Antibody Fv design against a DUF3718 domain-containing protein

The site on this Pseudomonadota protein posed a problem of mixed chemistry. Nonpolar side chains lay among polar groups and an arginine, many of them on loops, so an antibody had to cover greasy surface without stranding charges or hydrogen-bonding groups. All structures and binding effects described here were computed, not observed.

Target: MVKIIGAALSLVFSIGAQASEFNWGELKRERIELELPLLTIQGSKGLLACAYVDVKTCEKTGEACAIVSGVKTHDDMLQRPVTQVSKAARQLGVETGMSGAQALHILR

Starting Fv: VH: EVQLVESGGDLVKPGGSLKLSCAASGFTFSKYFMSWVRQTPDKRLEWVATILSDSGFKYYPDSVKGRFTISRDNAKNTLYLQMSSLKSEDSAMYYCARMRLTDDDGSEYWGQGTLVTVSA VL: DIVMTQSPSSLTVTAGEKVTMSCTSSQSLSDILNLILFLTWYQQKPGQPPKVLIYWASTRDSGVPDRFTGSGSGTDFTLTISSVQAEDLAVYYCQNNDLMAPTFGGGTKLELK

The predicted pose of the binder on its target:
């Protein structure tokens, strides 16, 4: 069981200049308004998702998933460390501790 | 055995610069994110900077942003803190810390610290 | 920034007594999706760096005796030492352990008679 340290419900003081320069390209961003937003960013090779998505489900489907927590926007997901990685995502080179932006570089 | 050894602390004048180093051993340095935390003379603890394992992102509180730069050299197992425009309130013992991200990581560990004194 | 407030600022007790100290945050520390509380307790003995006792509010770090118990949730947290021993003489700090903006409480100094 992987537990997250340091990934809090963060203050919205983002590193805005870095986030505003990110090239989203063909990445598909989705947001579902729940008590906390359900956020996904889908690349051609896999998915970066918020903690609503259970990495164990990705294990069963064989999908490449990387999970970040403490996010309220897709921009937040870029700067947060990945805390959980499915086997398929690990085989592509995604690792825990990597920023969401780095994971997206691999998954896009 | 995990070791973190800080160095480079000194007496400097206000407006001056200083670079701290932290030599790491006993663990796979490149797999951990690292922080600097300082303890002021009144024993308050203040976070100073964090760097992810691949240096992809660096984080700072407003009090040091623009003046301090955290960096790392994973080939040399060394963490750095470049400090500039130093102020008297920056006087503190500066600790290097290995941070835990997940339950599978080793324990958070702090070095012994290096003393920085900013005085006219 | 999340303000962490500890009380009392100091305690003087006799060896073998139960000790309780509190830590209050200005905002909730709950990560509800991962069932994690971003509260860390540190012990700092004289002349030493701080060491983690408890992480995620209630998980004892490796090697920490079971007389140390962390509890609480949301904004109110407690560290309990069930039977204080001489080696427990230290300052105890709580921390919001948010990666982006961790903040520390002011500490509780534990002294023995």
């Amino acid at each position: 069981m992987v537990k997250i340290i340091g990934a809090a419900l963060s203050l919205v003081f983002s590193i805005g200049a870095q986030a505003s320069e990110f090239n989203w390209g063909e990445l598909k961003r989705e947001r579902i308004e729940l008590e906390l937003p359900l956020l996904t960013i889908q690349g051609s090779k896999g998915l970066l998702a918020c903690a609503y998505v259970d990495v164990k489900t990705c294990e069963k489907t064989g999908e490449a998933c990387a999970i970040v927590s403490g996010v309220k926007t897709h921009d937040d997901m870029l700067q947060r460390p990945v805390t959980q990685v499915s086997k398929a995502a690990r085989q592509l080179g995604v690792e825990t501790g990597m920023s969401g932006a780095q994971a997206l570089h691999i998954l896009r | 055995e995990v070791q973190l050894v800080e160095s480079g602390g000194d007496l400097v004048k206000p407006g001056g610069s200083l670079k701290l180093s932290c030599a790491a051993s006993g663990f796979t340095f490149s797999k951990y994110f690292m922080s600097w935390v300082r303890q002021t003379p009144d024993k308050r603890l203040e976070w100073v900077a964090t760097i992810l394992s691949d240096s992809g992102f660096k984080y700072y509180p407003d009090s040091v942003k623009g003046r301090f730069t955290i960096s790392r050299d994973n080939a040399k197992n060394t963490l750095y803190l470049q400090m500039s425009s130093l102020k008297s309130e920056d006087s503190a013992m500066y600790y290097c810390a290995r941070m835990r991200l997940t339950d599978d990581d080793g324990s958070e560990y702090w070095g012994q610290g290096t003393l920085v004194t900013v005085s006219a | 920034d999340i303000v962490m407030t500890q009380s009392p600022s100091s305690l003087t007790v006799t060896a073998g007594e139960k000790v309780t100290m509190s830590c209050t945050s200005s905002q909730s520390l709950s990560d509800i999706l991962n069932l994690i509380l971003f509260l860390t307790w540190y012990q700092q003995k004289p002349g030493q760096p701080p060491k983690v006792l408890i992480y995620w509010a209630s998980t004892r770090d490796s090697g920490v005796p079971d007389r140390f118990t962390g509890s609480g949730s949301g904004t109110d947290f407690t560290l309990t030492i069930s039977s204080v021993q001489a080696e427990d003489l230290a300052v105890y700090y709580c921390q919001n352990n948010d990666l982006m903006a961790p903040t520390f409480g002011g500490g509780t100094k534990l002294e023995l008679k």

Numbering is sequential along each chain. The starting design served as the first baseline.

1. Heavy F57->I was predicted to bind more weakly than the baseline. In CDR-H2, the phenylalanine had rested against target L78, Q79, S99 and A101, whereas the mutant could not be placed with confidence. A branched side chain probably covered this patch less well than a flat ring.

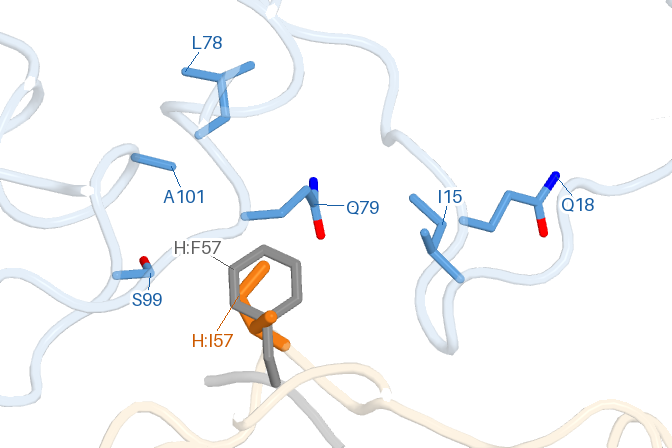
Heavy F57->I near target L78, Q79, S99 and A101, with the old side chain gray, the new one orange and target residues blue. These views use one predicted model apiece and draw its polar contacts as dashes; the text follows the consensus of the predictions, so the two can differ.

2. Light D31->T gave a looser predicted binder than the baseline. This CDR-L1 aspartate had only grazed target S69, and the mutant had no reliable pose. So marginal a contact did not explain the loss.

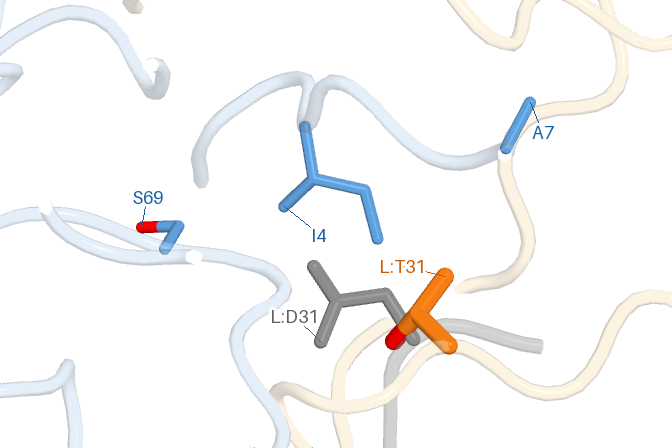
Light D31->T with target I4, A7 and S69.

3. Heavy G56->L outperformed the baseline in the predictions. The CDR-H2 glycine had made no consistent contact, but leucine lay against target Q102, and the pose shifted to bring heavy L52 onto target P81. The added nonpolar surface plausibly helped, and this mutant became the baseline.

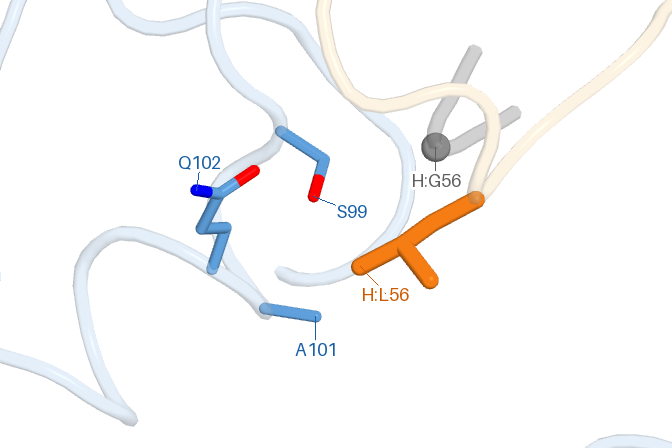
Heavy G56->L with target S99, A101 and Q102.

4. Computationally, heavy L56->E bound far less favorably than the baseline. The leucine contact with target Q102 gave way to an uncertain pose. A carboxylate may have been costly to desolvate where a nonpolar side chain had fitted, so leucine stayed.

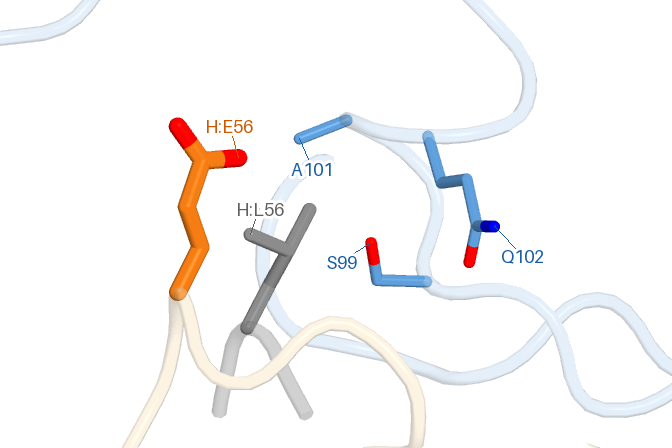
Heavy L56->E with target S99, A101 and Q102.

5. Light D98->N was expected to compromise binding. The CDR-L3 aspartate had formed a salt bridge with target R80, which asparagine only brushed. Because the two side chains are nearly the same shape, the missing charge was the likely cause.

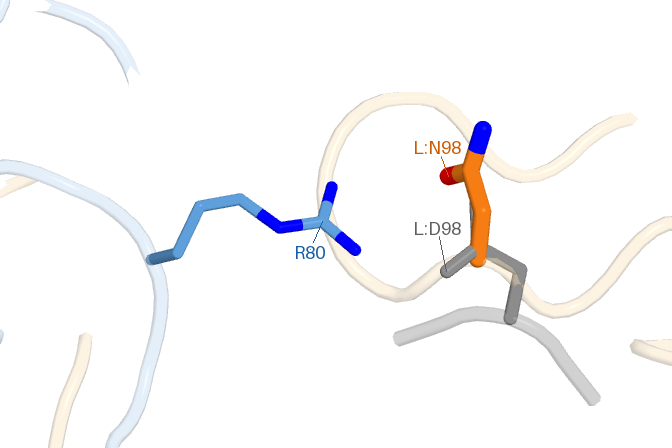
Light D98->N beside target R80.

6. Light D98->T was predicted to bind much more weakly than the baseline. No dependable pose replaced the one with the salt bridge to target R80. Threonine lacks both the charge and the shape of aspartate, perhaps explaining why it fared worse than asparagine.

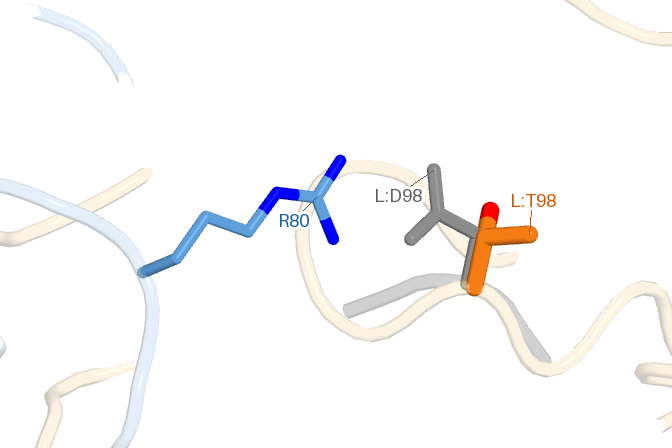
Light D98->T, overlaid on the baseline pose, with target R80.

7. Light M100->S produced a looser binder in the models. The CDR-L3 methionine had lain against target R80; in a shifted pose, serine only skimmed target S10, F13 and R80. It was probably too short and polar to supply the same packing.

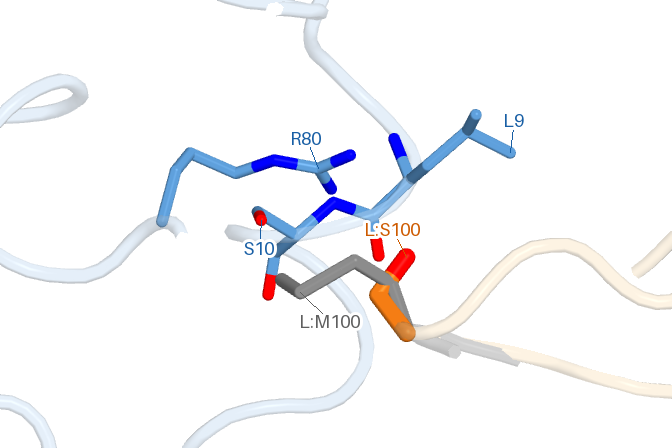
Light M100->S with target L9, S10 and R80, the baseline overlaid on the mutant's pose.

8. Heavy D54->Q fell far below the baseline in predicted binding. This CDR-H2 aspartate had hydrogen-bonded to both the backbone and side chain of target S99 while touching target Q102. The mutant's placement was uncertain, suggesting that a longer, neutral amide could not reproduce that compact arrangement.

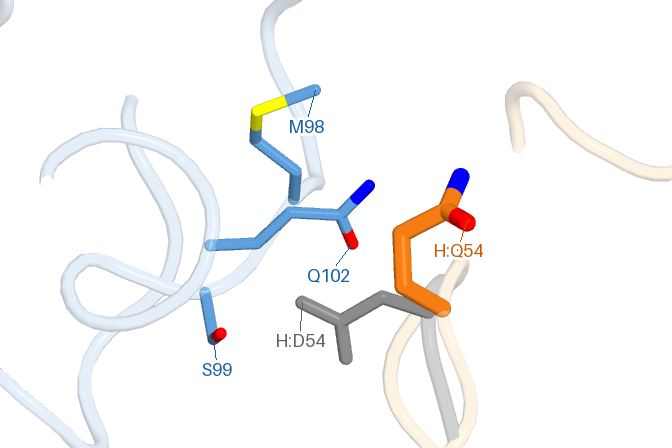
Heavy D54->Q, overlaid on the baseline pose, with target M98, S99 and Q102.

9. Computationally, light D98->R bound far less favorably than the baseline. It put a positive charge where aspartate had paired with target R80, and no trustworthy pose emerged. Repulsion and bulk may both have contributed, and all three replacements at this position pointed to the value of the acid.

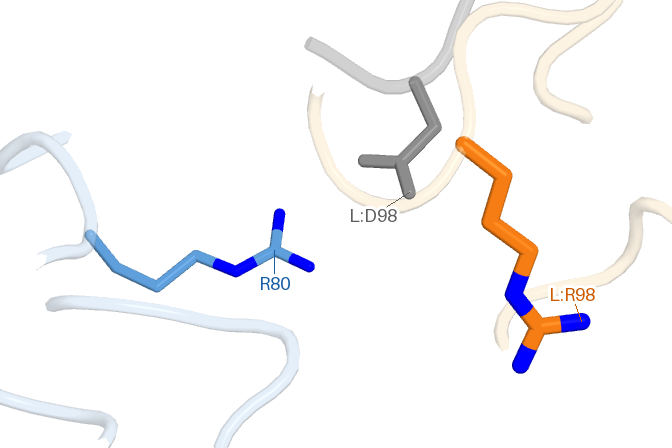
Light D98->R, overlaid on the baseline pose, with target R80.

10. Light L99->F was expected to weaken binding. The CDR-L3 leucine had sat against target P81, but phenylalanine found no lasting contact. The pose moved, and heavy L52 also lost target P81. Extra hydrophobic bulk alone apparently did not suit this position.

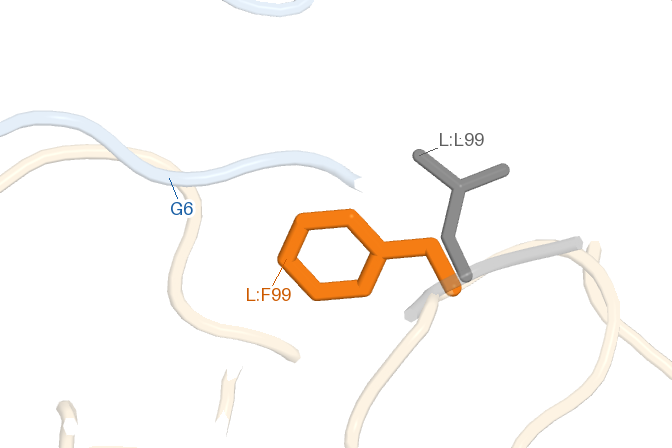
Light L99->F with target G6, the baseline overlaid on the mutant's pose.

11. Light L99->Y was predicted to bind much more strongly than the baseline. Tyrosine kept leucine's contact with target P81 and added a hydrogen bond to the backbone of target Q79. Given the phenylalanine result, the hydroxyl probably anchored the ring.

The pose also shifted. Heavy F33 met target P81 as heavy L52 left it. New hydrogen bonds joined the heavy S30 backbone to target Q102 and heavy K31 to the target T96 backbone, while those from heavy S53 and D54 to the backbone at target G97 and S99, respectively, were lost. This mutant became the baseline.

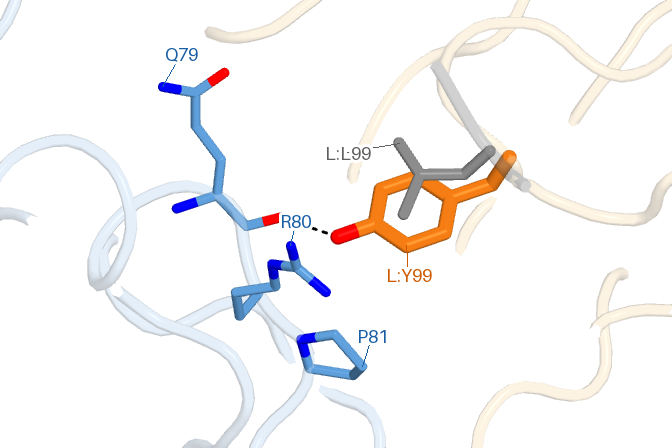
Light L99->Y with target Q79, R80 and P81, the baseline overlaid on the mutant's pose.

12. Heavy F57->H gave a far looser predicted binder than the baseline. Phenylalanine had by then been covering target Q18, L78 and Q79, and the histidine mutant could not be positioned reliably. Together with the isoleucine result, this suggested that the patch needed a side chain both aromatic and nonpolar.

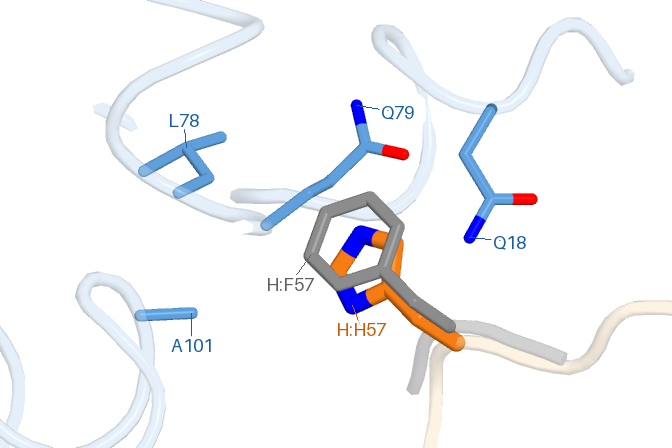
Heavy F57->H, overlaid on the baseline pose, with target Q18, L78, Q79 and A101.

13. Light I36->K outperformed the baseline in the predictions. Neither side chain at this CDR-L1 position touched the target consistently, and light I32 lost its contact with target K72. The contacts left the gain unexplained, but the substitution was carried into the baseline.

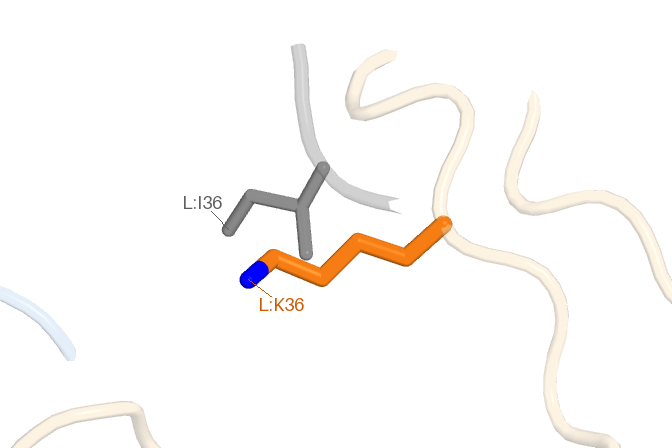
Light I36->K, with no target residue close enough to draw.

14. Computationally, light A101->S bound comparably to the baseline. Neither residue at this CDR-L3 position held a contact with the target, so the added hydroxyl presumably had little to engage. Alanine was retained.

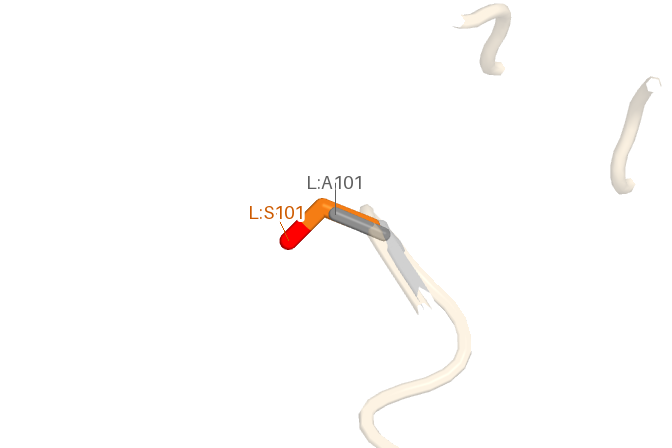
Light A101->S, with no target residue near enough to show.

The best design carried heavy G56->L + light L99->Y + light I36->K. It was predicted to bind far better than the start, and its interface was modelled with confidence.

Final Fv: VH: EVQLVESGGDLVKPGGSLKLSCAASGFTFSKYFMSWVRQTPDKRLEWVATILSDSLFKYYPDSVKGRFTISRDNAKNTLYLQMSSLKSEDSAMYYCARMRLTDDDGSEYWGQGTLVTVSA VL: DIVMTQSPSSLTVTAGEKVTMSCTSSQSLSDILNLKLFLTWYQQKPGQPPKVLIYWASTRDSGVPDRFTGSGSGTDFTLTISSVQAEDLAVYYCQNNDYMAPTFGGGTKLELK

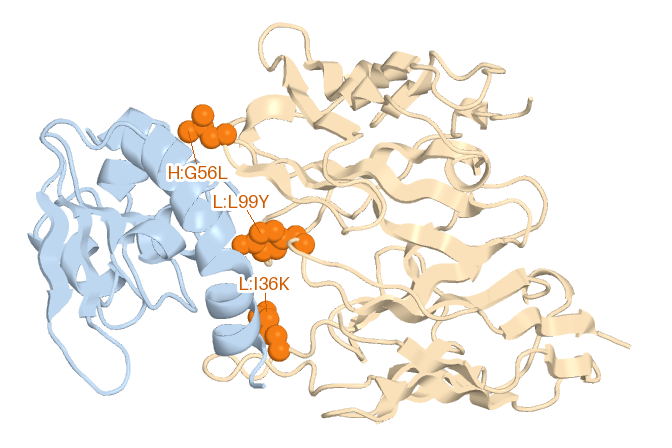
The final complex, with the target pale blue, the antibody pale orange and the substituted side chains as orange spheres.

The predictions favored a binder built around two stretches of the target, L78 to P81 and E95 to Q102. On the first, they favored tyrosine at light 99, covering target P81 while hydrogen-bonding to the target Q79 backbone, and phenylalanine at heavy 57, over target L78 and Q79. Heavy F33 and L101 also surrounded the proline. On the second, they favored a short acid at heavy 54 to bond with target S99, within a polar network that included heavy S30, K31, S53 and D104.

Leucine at heavy 56, aspartate at light 98 and methionine at light 100 were also preferred, although their earlier contacts were not evident in the final model, where light M100 lay against target L11. Lysine at light 36 and aspartate at light 31 were favored without a clear structural reason.

The predictions argued against an acid at heavy 56, a neutral or positive residue at light 98, glutamine at heavy 54 and a small polar residue at light 100. They also discouraged treating aromatic rings as interchangeable: histidine did not substitute for phenylalanine at heavy 57, and phenylalanine did not do the work of tyrosine at light 99.